Mutating a nanobody against the S1 motif domain of Rickettsia typhi bS1

The nanobody covered a face of strands and adjoining loops on the S1 motif domain of small ribosomal subunit protein bS1 from Rickettsia typhi. Phenylalanine and methionine side chains lay there among polar residues, many of them acidic. All structures and outcomes described here came from computation, and none was measured at the bench.

Target sequence: GTIIKAPIRNITDFGIFVVLGNNMDGMIHEGDISWEDNGTDLLKSYKKGDEIECKVLAINFEKEQVSLGIK

Starting nanobody, numbered sequentially along the chain: EVQLVESGGGVVQPGGSLRLSCAASGFTLRLDWMYWYRQAAGIERELIARIGVVGETYYVDSVKGRFTISRDNSENTMYLQMNSLRAEDTGLYYCAKLDWSMAGGTELIWGQGTLVTVSS

Folding the sequences together gives this model.
């Protein structure tokens, strides 16, 4: 449930990758951007390098991956 | 090794129901975004439903209200309950998991598919 602020590394069809450091991959899935079914369209409004405030939803410690959300 | 095995497909009359299963091995299904896609003859695979790490779901309009995606974390298995089936629902149904890497790529890892035929 931790709130973090991180810069956008890249944007894919499935979501937004962010820079977390510490060898961790972070991603905000398109389904975690909005409560409505418009996450795919909202992906187009973000750009690489922008800072984004997001919430930690889950951590996969084996793969060093952090699932994040905006909503 | 990550593996996804679909089952539950078959032949059913219009208006009927089927429940598809996707048994996962090699990863913890709850920690990943999971998907159901379908492919009718001559068409690219299309997303029909997805479920996220905190249970958030999405359905395309053509199946909304008729299909329900769910998972059972204790069985490491995802399900697709399909009700009120129509002829246009005929196709190969694939489960998939999102695989994302530090190299900046994303890709889906697919099962083999299970055939659903809706025919009178």
């Amino acid at each position: 449930g931790t709130i973090i602020k991180a810069p956008i590394r890249n944007i894919t069809d499935f979501g937004i990758f962010v820079v977390l450091g510490n060898n961790m991959d972070g991603m905000i899935h398109e389904g975690d951007i909005s409560w409505e079914d418009n996450g795919t369209d909202l992906l187009k409004s973000y750009k690489k390098g922008d800072e984004i405030e997001c919430k930690v939803l889950a951590i996969n410690f084996e793969k060093e991956q952090v699932s994040l959300g905006i909503k | 090794e990550v593996q996804l095995v679909e089952s539950g497909g078959g032949v059913v009359q219009p208006g009927g129901s089927l429940r598809l299963s996707c048994a996962a091995s090699g990863f913890t299904l709850r920690l990943d975004w999971m998907y159901w896609y379908r492919q009718a003859a001559g068409i690219e695979r299309e997303l029909i439903a997805r479920i996220g790490v905190v249970g958030e779901t999405y359905y395309v309009d053509s199946v909304k209200g008729r299909f329900t995606i769910s998972r059972d974390n204790s069985e490491n298995t995802m399900y697709l309950q399909m009700n009120s089936l129509r002829a246009e629902d005929t196709g190969l149904y694939y489960c998939a998991k999102l695989d994302w890497s530090m190299a900046g790529g994303t890709e889906l890892i697919w099962g083999q598919g299970t055939l659903v035929t809706v025919s009178s």

At the outset, the binder's CDR3 laid Trp100 across target Phe17, Met27 and their neighbours, while its Leu98, Thr106 and Leu108 gathered around target Phe14. From CDR1, Trp33 and Tyr35 met target His29. Each mutant was made from and compared with the template, the best design up to that point.

1. Y35N/T57N/T106V scored far below the template. No reliable pose emerged, so the new contacts were unknown. Binder Tyr35 had rested on target Phe14 and hydrogen-bonded to His29, while binder Thr106 had touched target Phe14 and Phe17. Losing the tyrosine was a plausible cause, though not an isolated one.

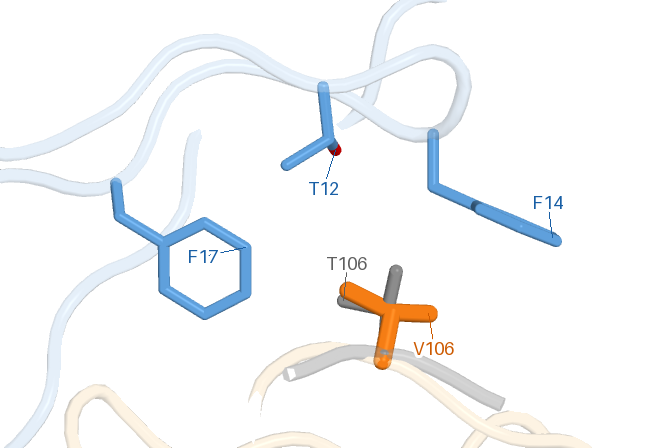
T106V beside target Thr12, Phe14 and Phe17, with the old side chain gray, the new one orange and target residues blue. Throughout, dashed lines are the polar contacts of just the one model drawn; some don't hold up in repeat predictions, and the text doesn't count them.

2. D32Y/T106A scored above the template and replaced it. In CDR1, an aspartate with no stable partner became a tyrosine hydrogen-bonded to target Asn60. In CDR3, Ala106 kept target Phe14 but let go of Phe17. A like-charge approach between binder Lys97 and target Lys63 also disappeared. Either mutation could have supplied the gain.

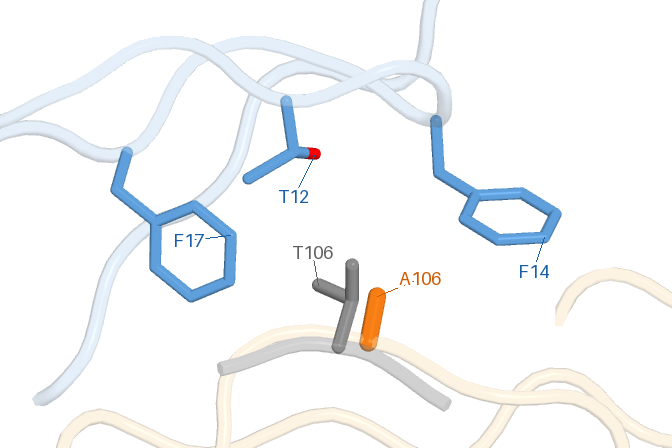
T106A with target Thr12, Phe14 and Phe17.

3. W100T scored about level with the template and was not kept. The indole had spanned target Phe17, Asp25, Gly26, Met27, Gln65 and Val66. Threonine still touched Phe17 and Met27 and hydrogen-bonded to Lys63 and Gln65. CDR1 also exchanged some bonds for others, so new polar contacts may have offset the lost packing.

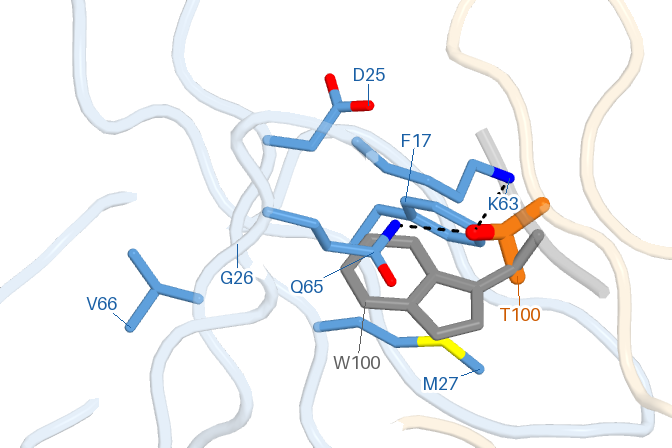
W100T among target Phe17, Met27, Lys63 and Gln65.

4. E56Q/M102L/A106P came in below the template. In CDR2, Gln56 turned a repulsion with target Asp32 into a hydrogen bond. Binder Leu102, however, lacked the methionine's backbone bond to target Asp25, and binder Pro106 spread onto target Thr12 and Phe17 while binder Tyr35 left Phe14. The CDR3 changes may have outweighed the charge relief.

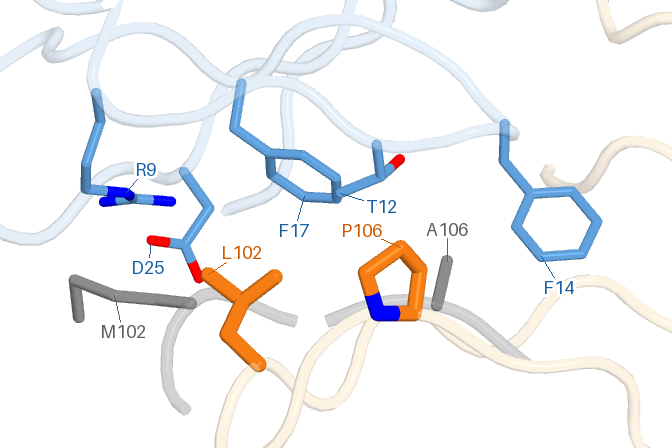
M102L/A106P with target Arg9, Thr12, Phe14, Phe17 and Asp25.

5. On its own, A106D scored below the template. Alanine had touched only target Phe14, whereas aspartate also reached Phe17 and hydrogen-bonded to Thr12. That bond probably did not repay the cost of stripping water from a carboxylate beside aromatic rings.

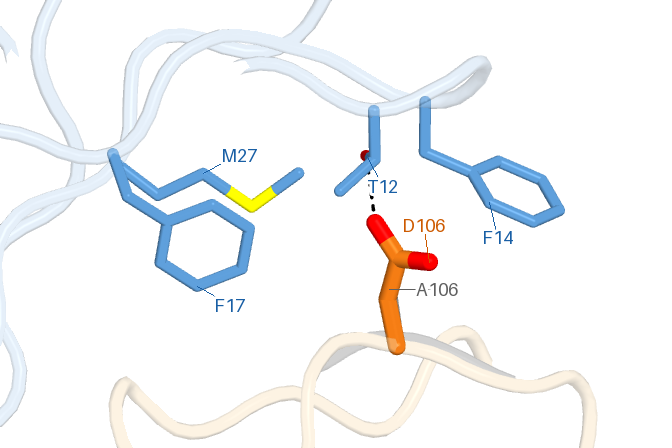
A106D near target Thr12, Phe14, Phe17 and Met27.

6. Y58P/E107K scored on a par with the template, which stayed. Tyr58 in CDR2 had made no lasting contact, and proline merely brushed target Asp37. Glu107 in CDR3 had grazed target Phe14, and lysine found no partner. Apparently neither original side chain had been contributing much.

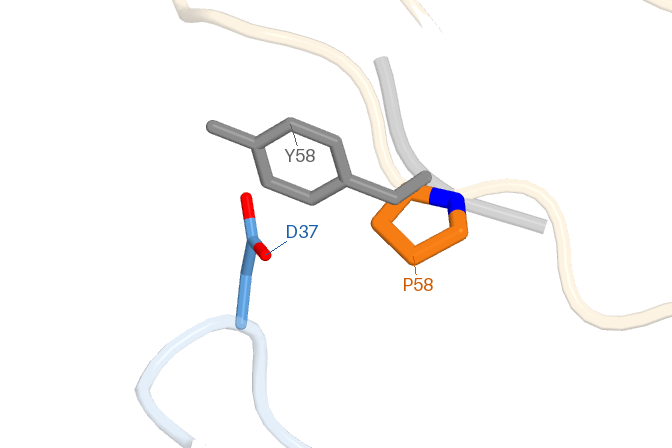
Y58P beside target Asp37.

7. With Y58T/L98R, the design scored far below the template and could not be placed reliably. Binder Leu98 had lain against target Phe14, an awkward setting for a long, charged side chain. Since position 58 had just tolerated proline, the arginine was the likelier cause.

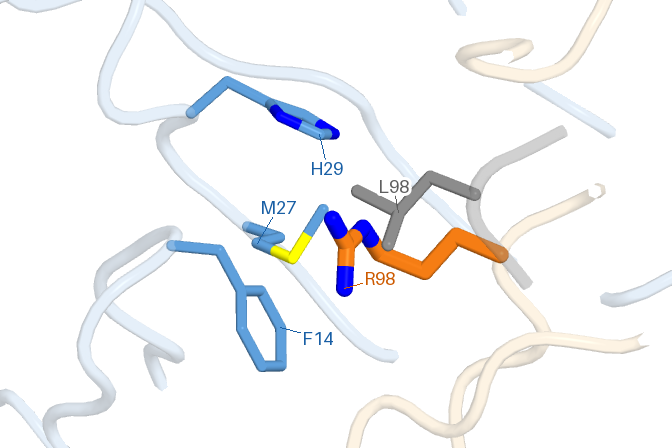
L98R with target Phe14, Met27 and His29.

8. E56N/Y58F scored above the template, and both mutations were carried forward. Binder Glu56 had held its negative charge near target Asp32. The shorter, neutral asparagine hydrogen-bonded to that aspartate and to the backbone of Gly31. Binder Phe58 settled against target Asp37, where tyrosine had been idle. Both changes looked useful, but their shares could not be separated.

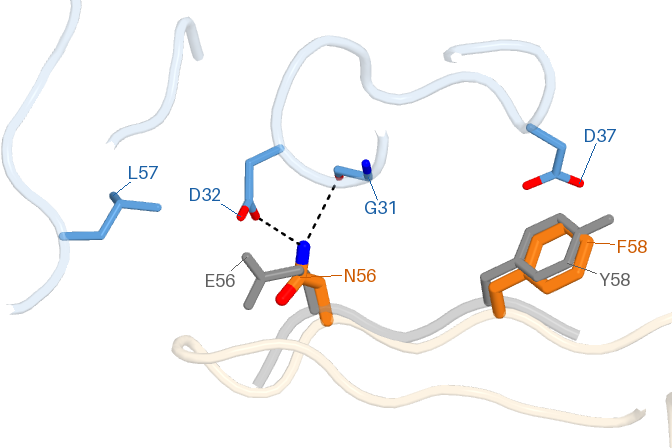
E56N/Y58F with target Gly31, Asp32, Asp37 and Leu57.

9. The single mutation Y32R scored below the template. It exchanged the tyrosine's hydrogen bond to target Asn60 for one to Gln65. The Asn60 bond may have been worth more, or a flexible cation may have suited this spot less than a rigid, neutral ring.

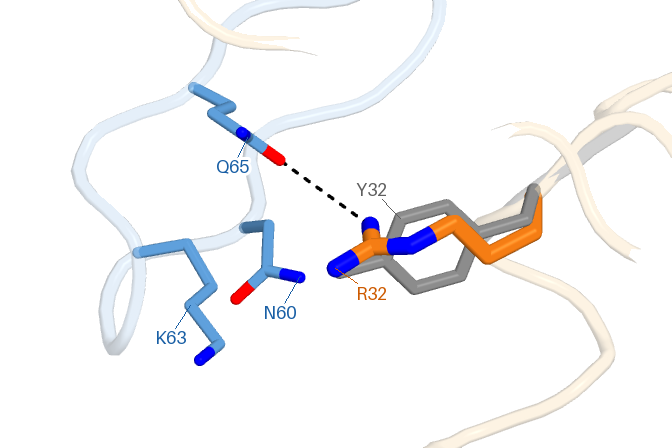
Y32R near target Asn60, Lys63 and Gln65.

10. T57A scored above the template and became the new one. Neither side chain at this CDR2 position held on to the target. Elsewhere, binder Arg50 gained a salt bridge to target Asp37, and binder Val53 and Tyr35 picked up target Leu57 and Phe14, respectively. The effect was presumably indirect, perhaps through the seating of the loop.

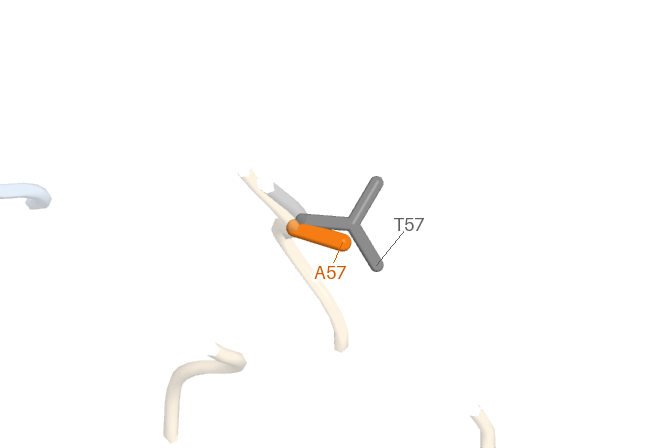
T57A, with no target residue close enough to be drawn.

11. Y32D/F58Y/A106T, restoring three starting residues, scored below the template. Binder Tyr58 added hydrogen bonds to the backbone of target Gly31 and Ser34, and binder Thr106 touched the same rings as alanine now did. But binder position 32 lost its bond to target Asn60, and binder Lys97 again approached target Lys63, consistent with undoing the gain of mutant 2.

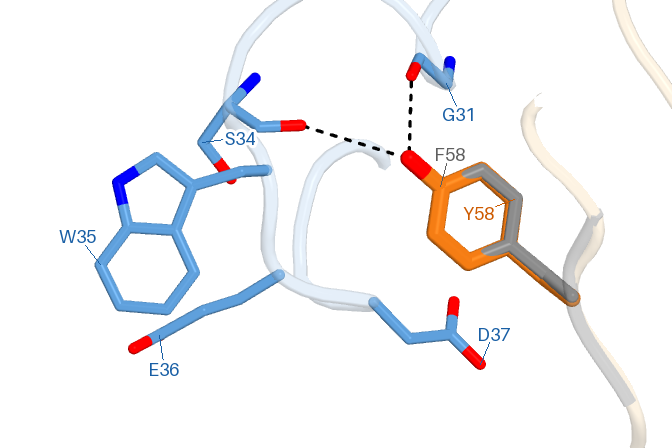
F58Y with target Gly31, Ser34, Glu36 and Asp37.

12. Y32N/W33N/V53S scored far below the template, leaving no trustworthy pose. Binder Trp33 had lain over target His29, Gly31 and Asp32, hydrogen-bonding to the histidine and aspartate. Binder Tyr32 and Val53 had engaged target Asn60 and Leu57. Small polar replacements probably removed too much contact surface at once.

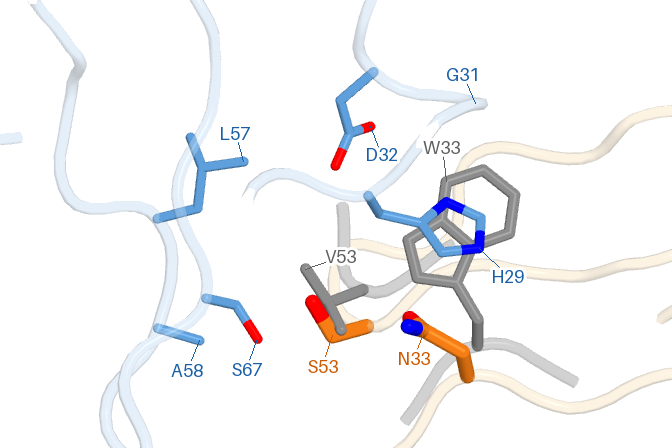
W33N/V53S with target His29, Gly31, Asp32 and Leu57.

13. F58V/Y59Q scored below the template. Binder Val58 still touched target Asp37 but no longer reached Gly31 as the ring had, and binder Gln59 gave up only a faint contact with Asp37. The shorter reach at 58 seemed the more likely explanation.

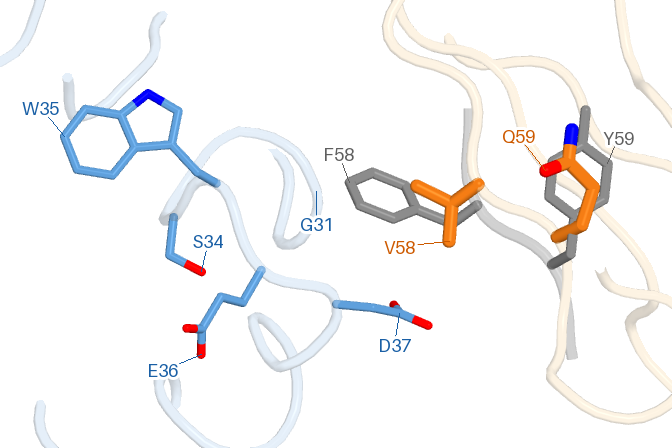
F58V/Y59Q beside target Gly31, Ser34 and Asp37.

14. R50N/M102E also fell below the template. Arg50 in CDR2 had formed salt bridges with target Glu30 and Asp37, while Met102 in CDR3 had nestled among target Arg9, Phe17, Val18 and Asp25. Neither replacement maintained a contact, and either loss could have accounted for the drop.

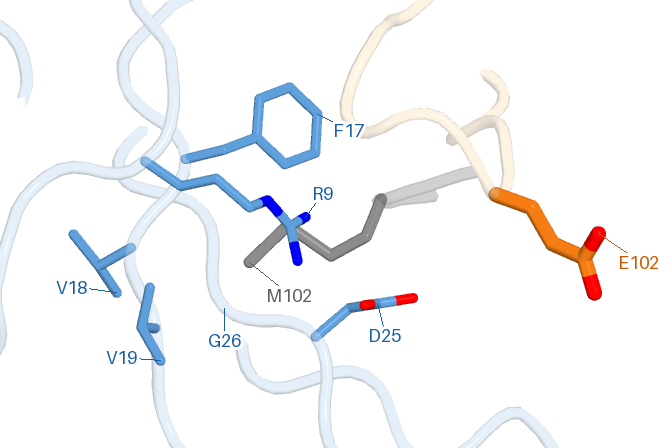
M102E with target Arg9, Phe17, Val18 and Asp25.

15. For Y32E/Y35G/L98V, the score was far below the template's, and the pose was uncertain. Binder Tyr35 and Leu98 had both leaned on target Phe14, and the two tyrosines had bonded to target Asn60 and His29. The mutations plausibly uncovered Phe14 while removing those bonds.

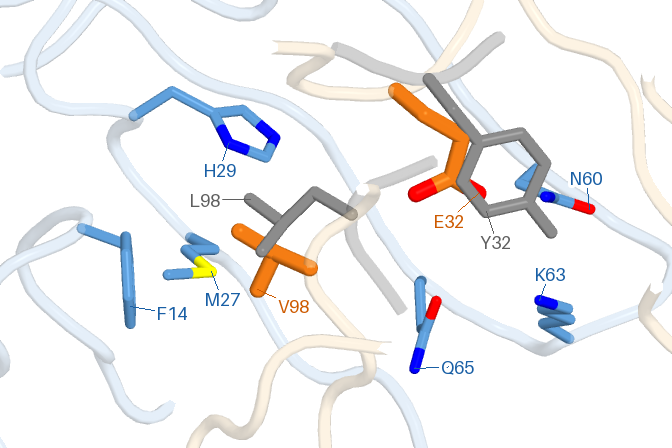
Y32E/L98V with target Phe14, Met27, His29 and Asn60.

16. R30S/S101R/G104R scored above the template, and all three were kept. In CDR3, Ser101 had only skimmed the surface. Arginine lay along target Asp25 and Gln65, forming a salt bridge to Asp25 and a hydrogen bond to the Lys63 backbone. Binder Tyr32 also gained a bond to target Gln65. Binder positions 30 and 104 had no stable contacts before or after, making Arg101 the likely, though unproven, contributor.

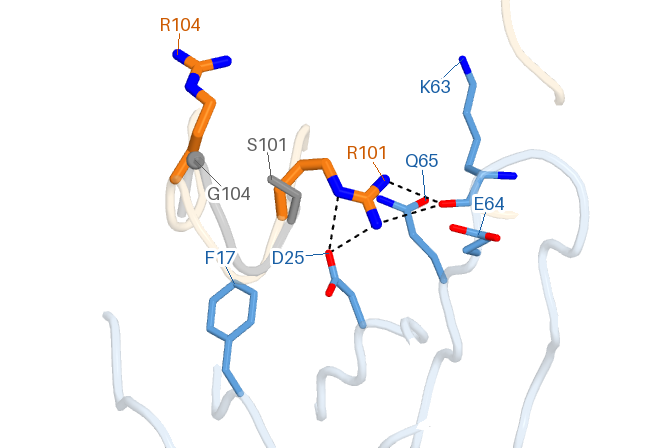
S101R/G104R with target Asp25, Lys63 and Gln65.

17. Y32Q/M102H scored far below the template. Binder Gln32 scarcely reached target Asn60 and Gln65, the tyrosine's bonding partners, and binder His102 lost the methionine's hold on target Arg9, Phe17 and Asp25. The salt bridge from binder Arg101 and the backbone bond from Trp100 went too, suggesting a wider disturbance of CDR3.

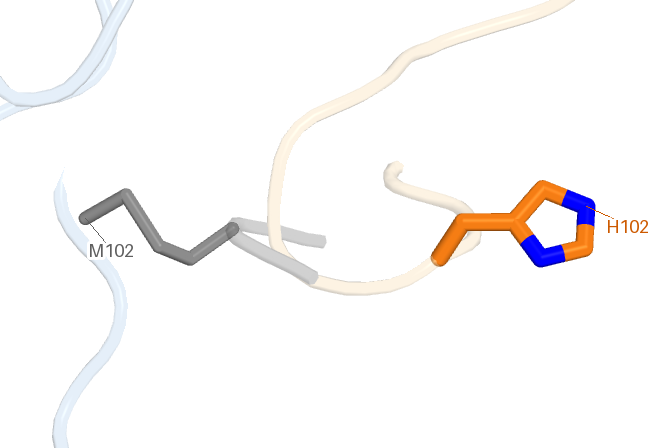
M102H, with the old binder laid onto the new pose and no target residue near enough to be drawn.

18. L29I/F58Y/R101E scored below the template. Position 29 in CDR1 remained out of contact, and binder Tyr58 again bonded to the backbone of target Gly31 and Ser34. Binder Glu101 lost the salt bridge to target Asp25 and only grazed Phe17 and Gln65. Reversing the charge near an aspartate was the most plausible cost.

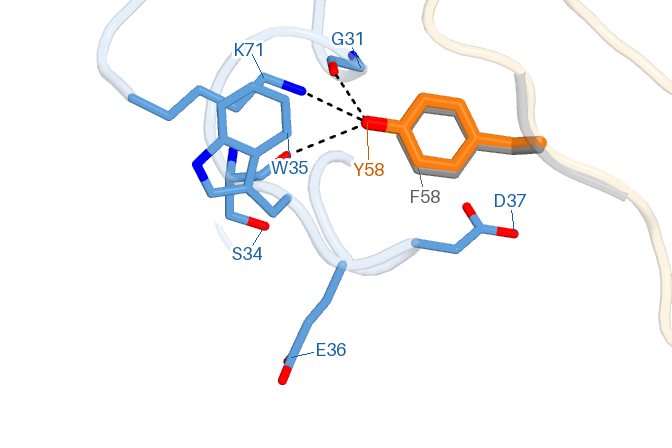
F58Y among target Gly31, Ser34, Trp35, Glu36 and Asp37.

The best design was mutant 16, which carried R30S/D32Y/E56N/T57A/Y58F/S101R/G104R/T106A. It scored far above the start, and its interface was predicted with confidence.

Final sequence: EVQLVESGGGVVQPGGSLRLSCAASGFTLSLYWMYWYRQAAGIERELIARIGVVGNAFYVDSVKGRFTISRDNSENTMYLQMNSLRAEDTGLYYCAKLDWRMARGAELIWGQGTLVTVSS

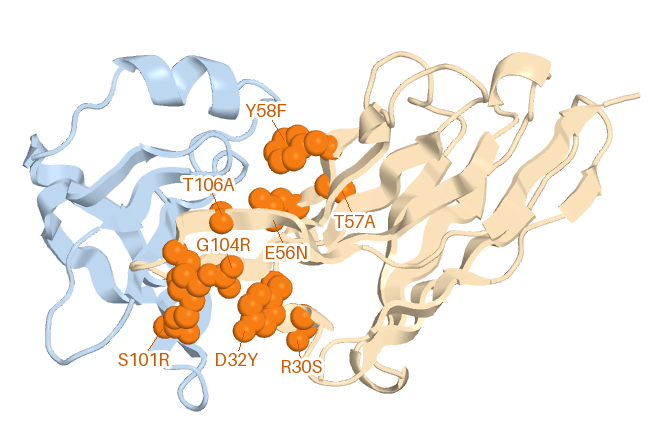
The final complex, with the target pale blue, the binder pale orange and side chains that differ from the start as orange spheres.

The predictions favored an uncharged, largely hydrophobic cover for target Phe14, made of binder Tyr35, Leu98, Leu108 and a small Ala106. Binder Trp100 and Met102 covered the area around target Phe17, although threonine did about as well at 100. In CDR1, the preferred side chains were aromatics able to hydrogen-bond: Tyr32 toward target Asn60 and Gln65, and Trp33 toward target His29 and Asp32.

Around the target's acidic residues, the predictions favored positive or neutral partners: binder Arg50 for Glu30 and Asp37, Arg101 for Asp25, and Asn56 for Asp32, with Ala57 and the ring of Phe58 alongside. Single mutations argued against aspartate at binder position 106 and arginine at 32. Combined mutations argued, less directly, against charge at 98, acids at 101 or 102, and shrinking the rings at 32, 33, 35 or 58.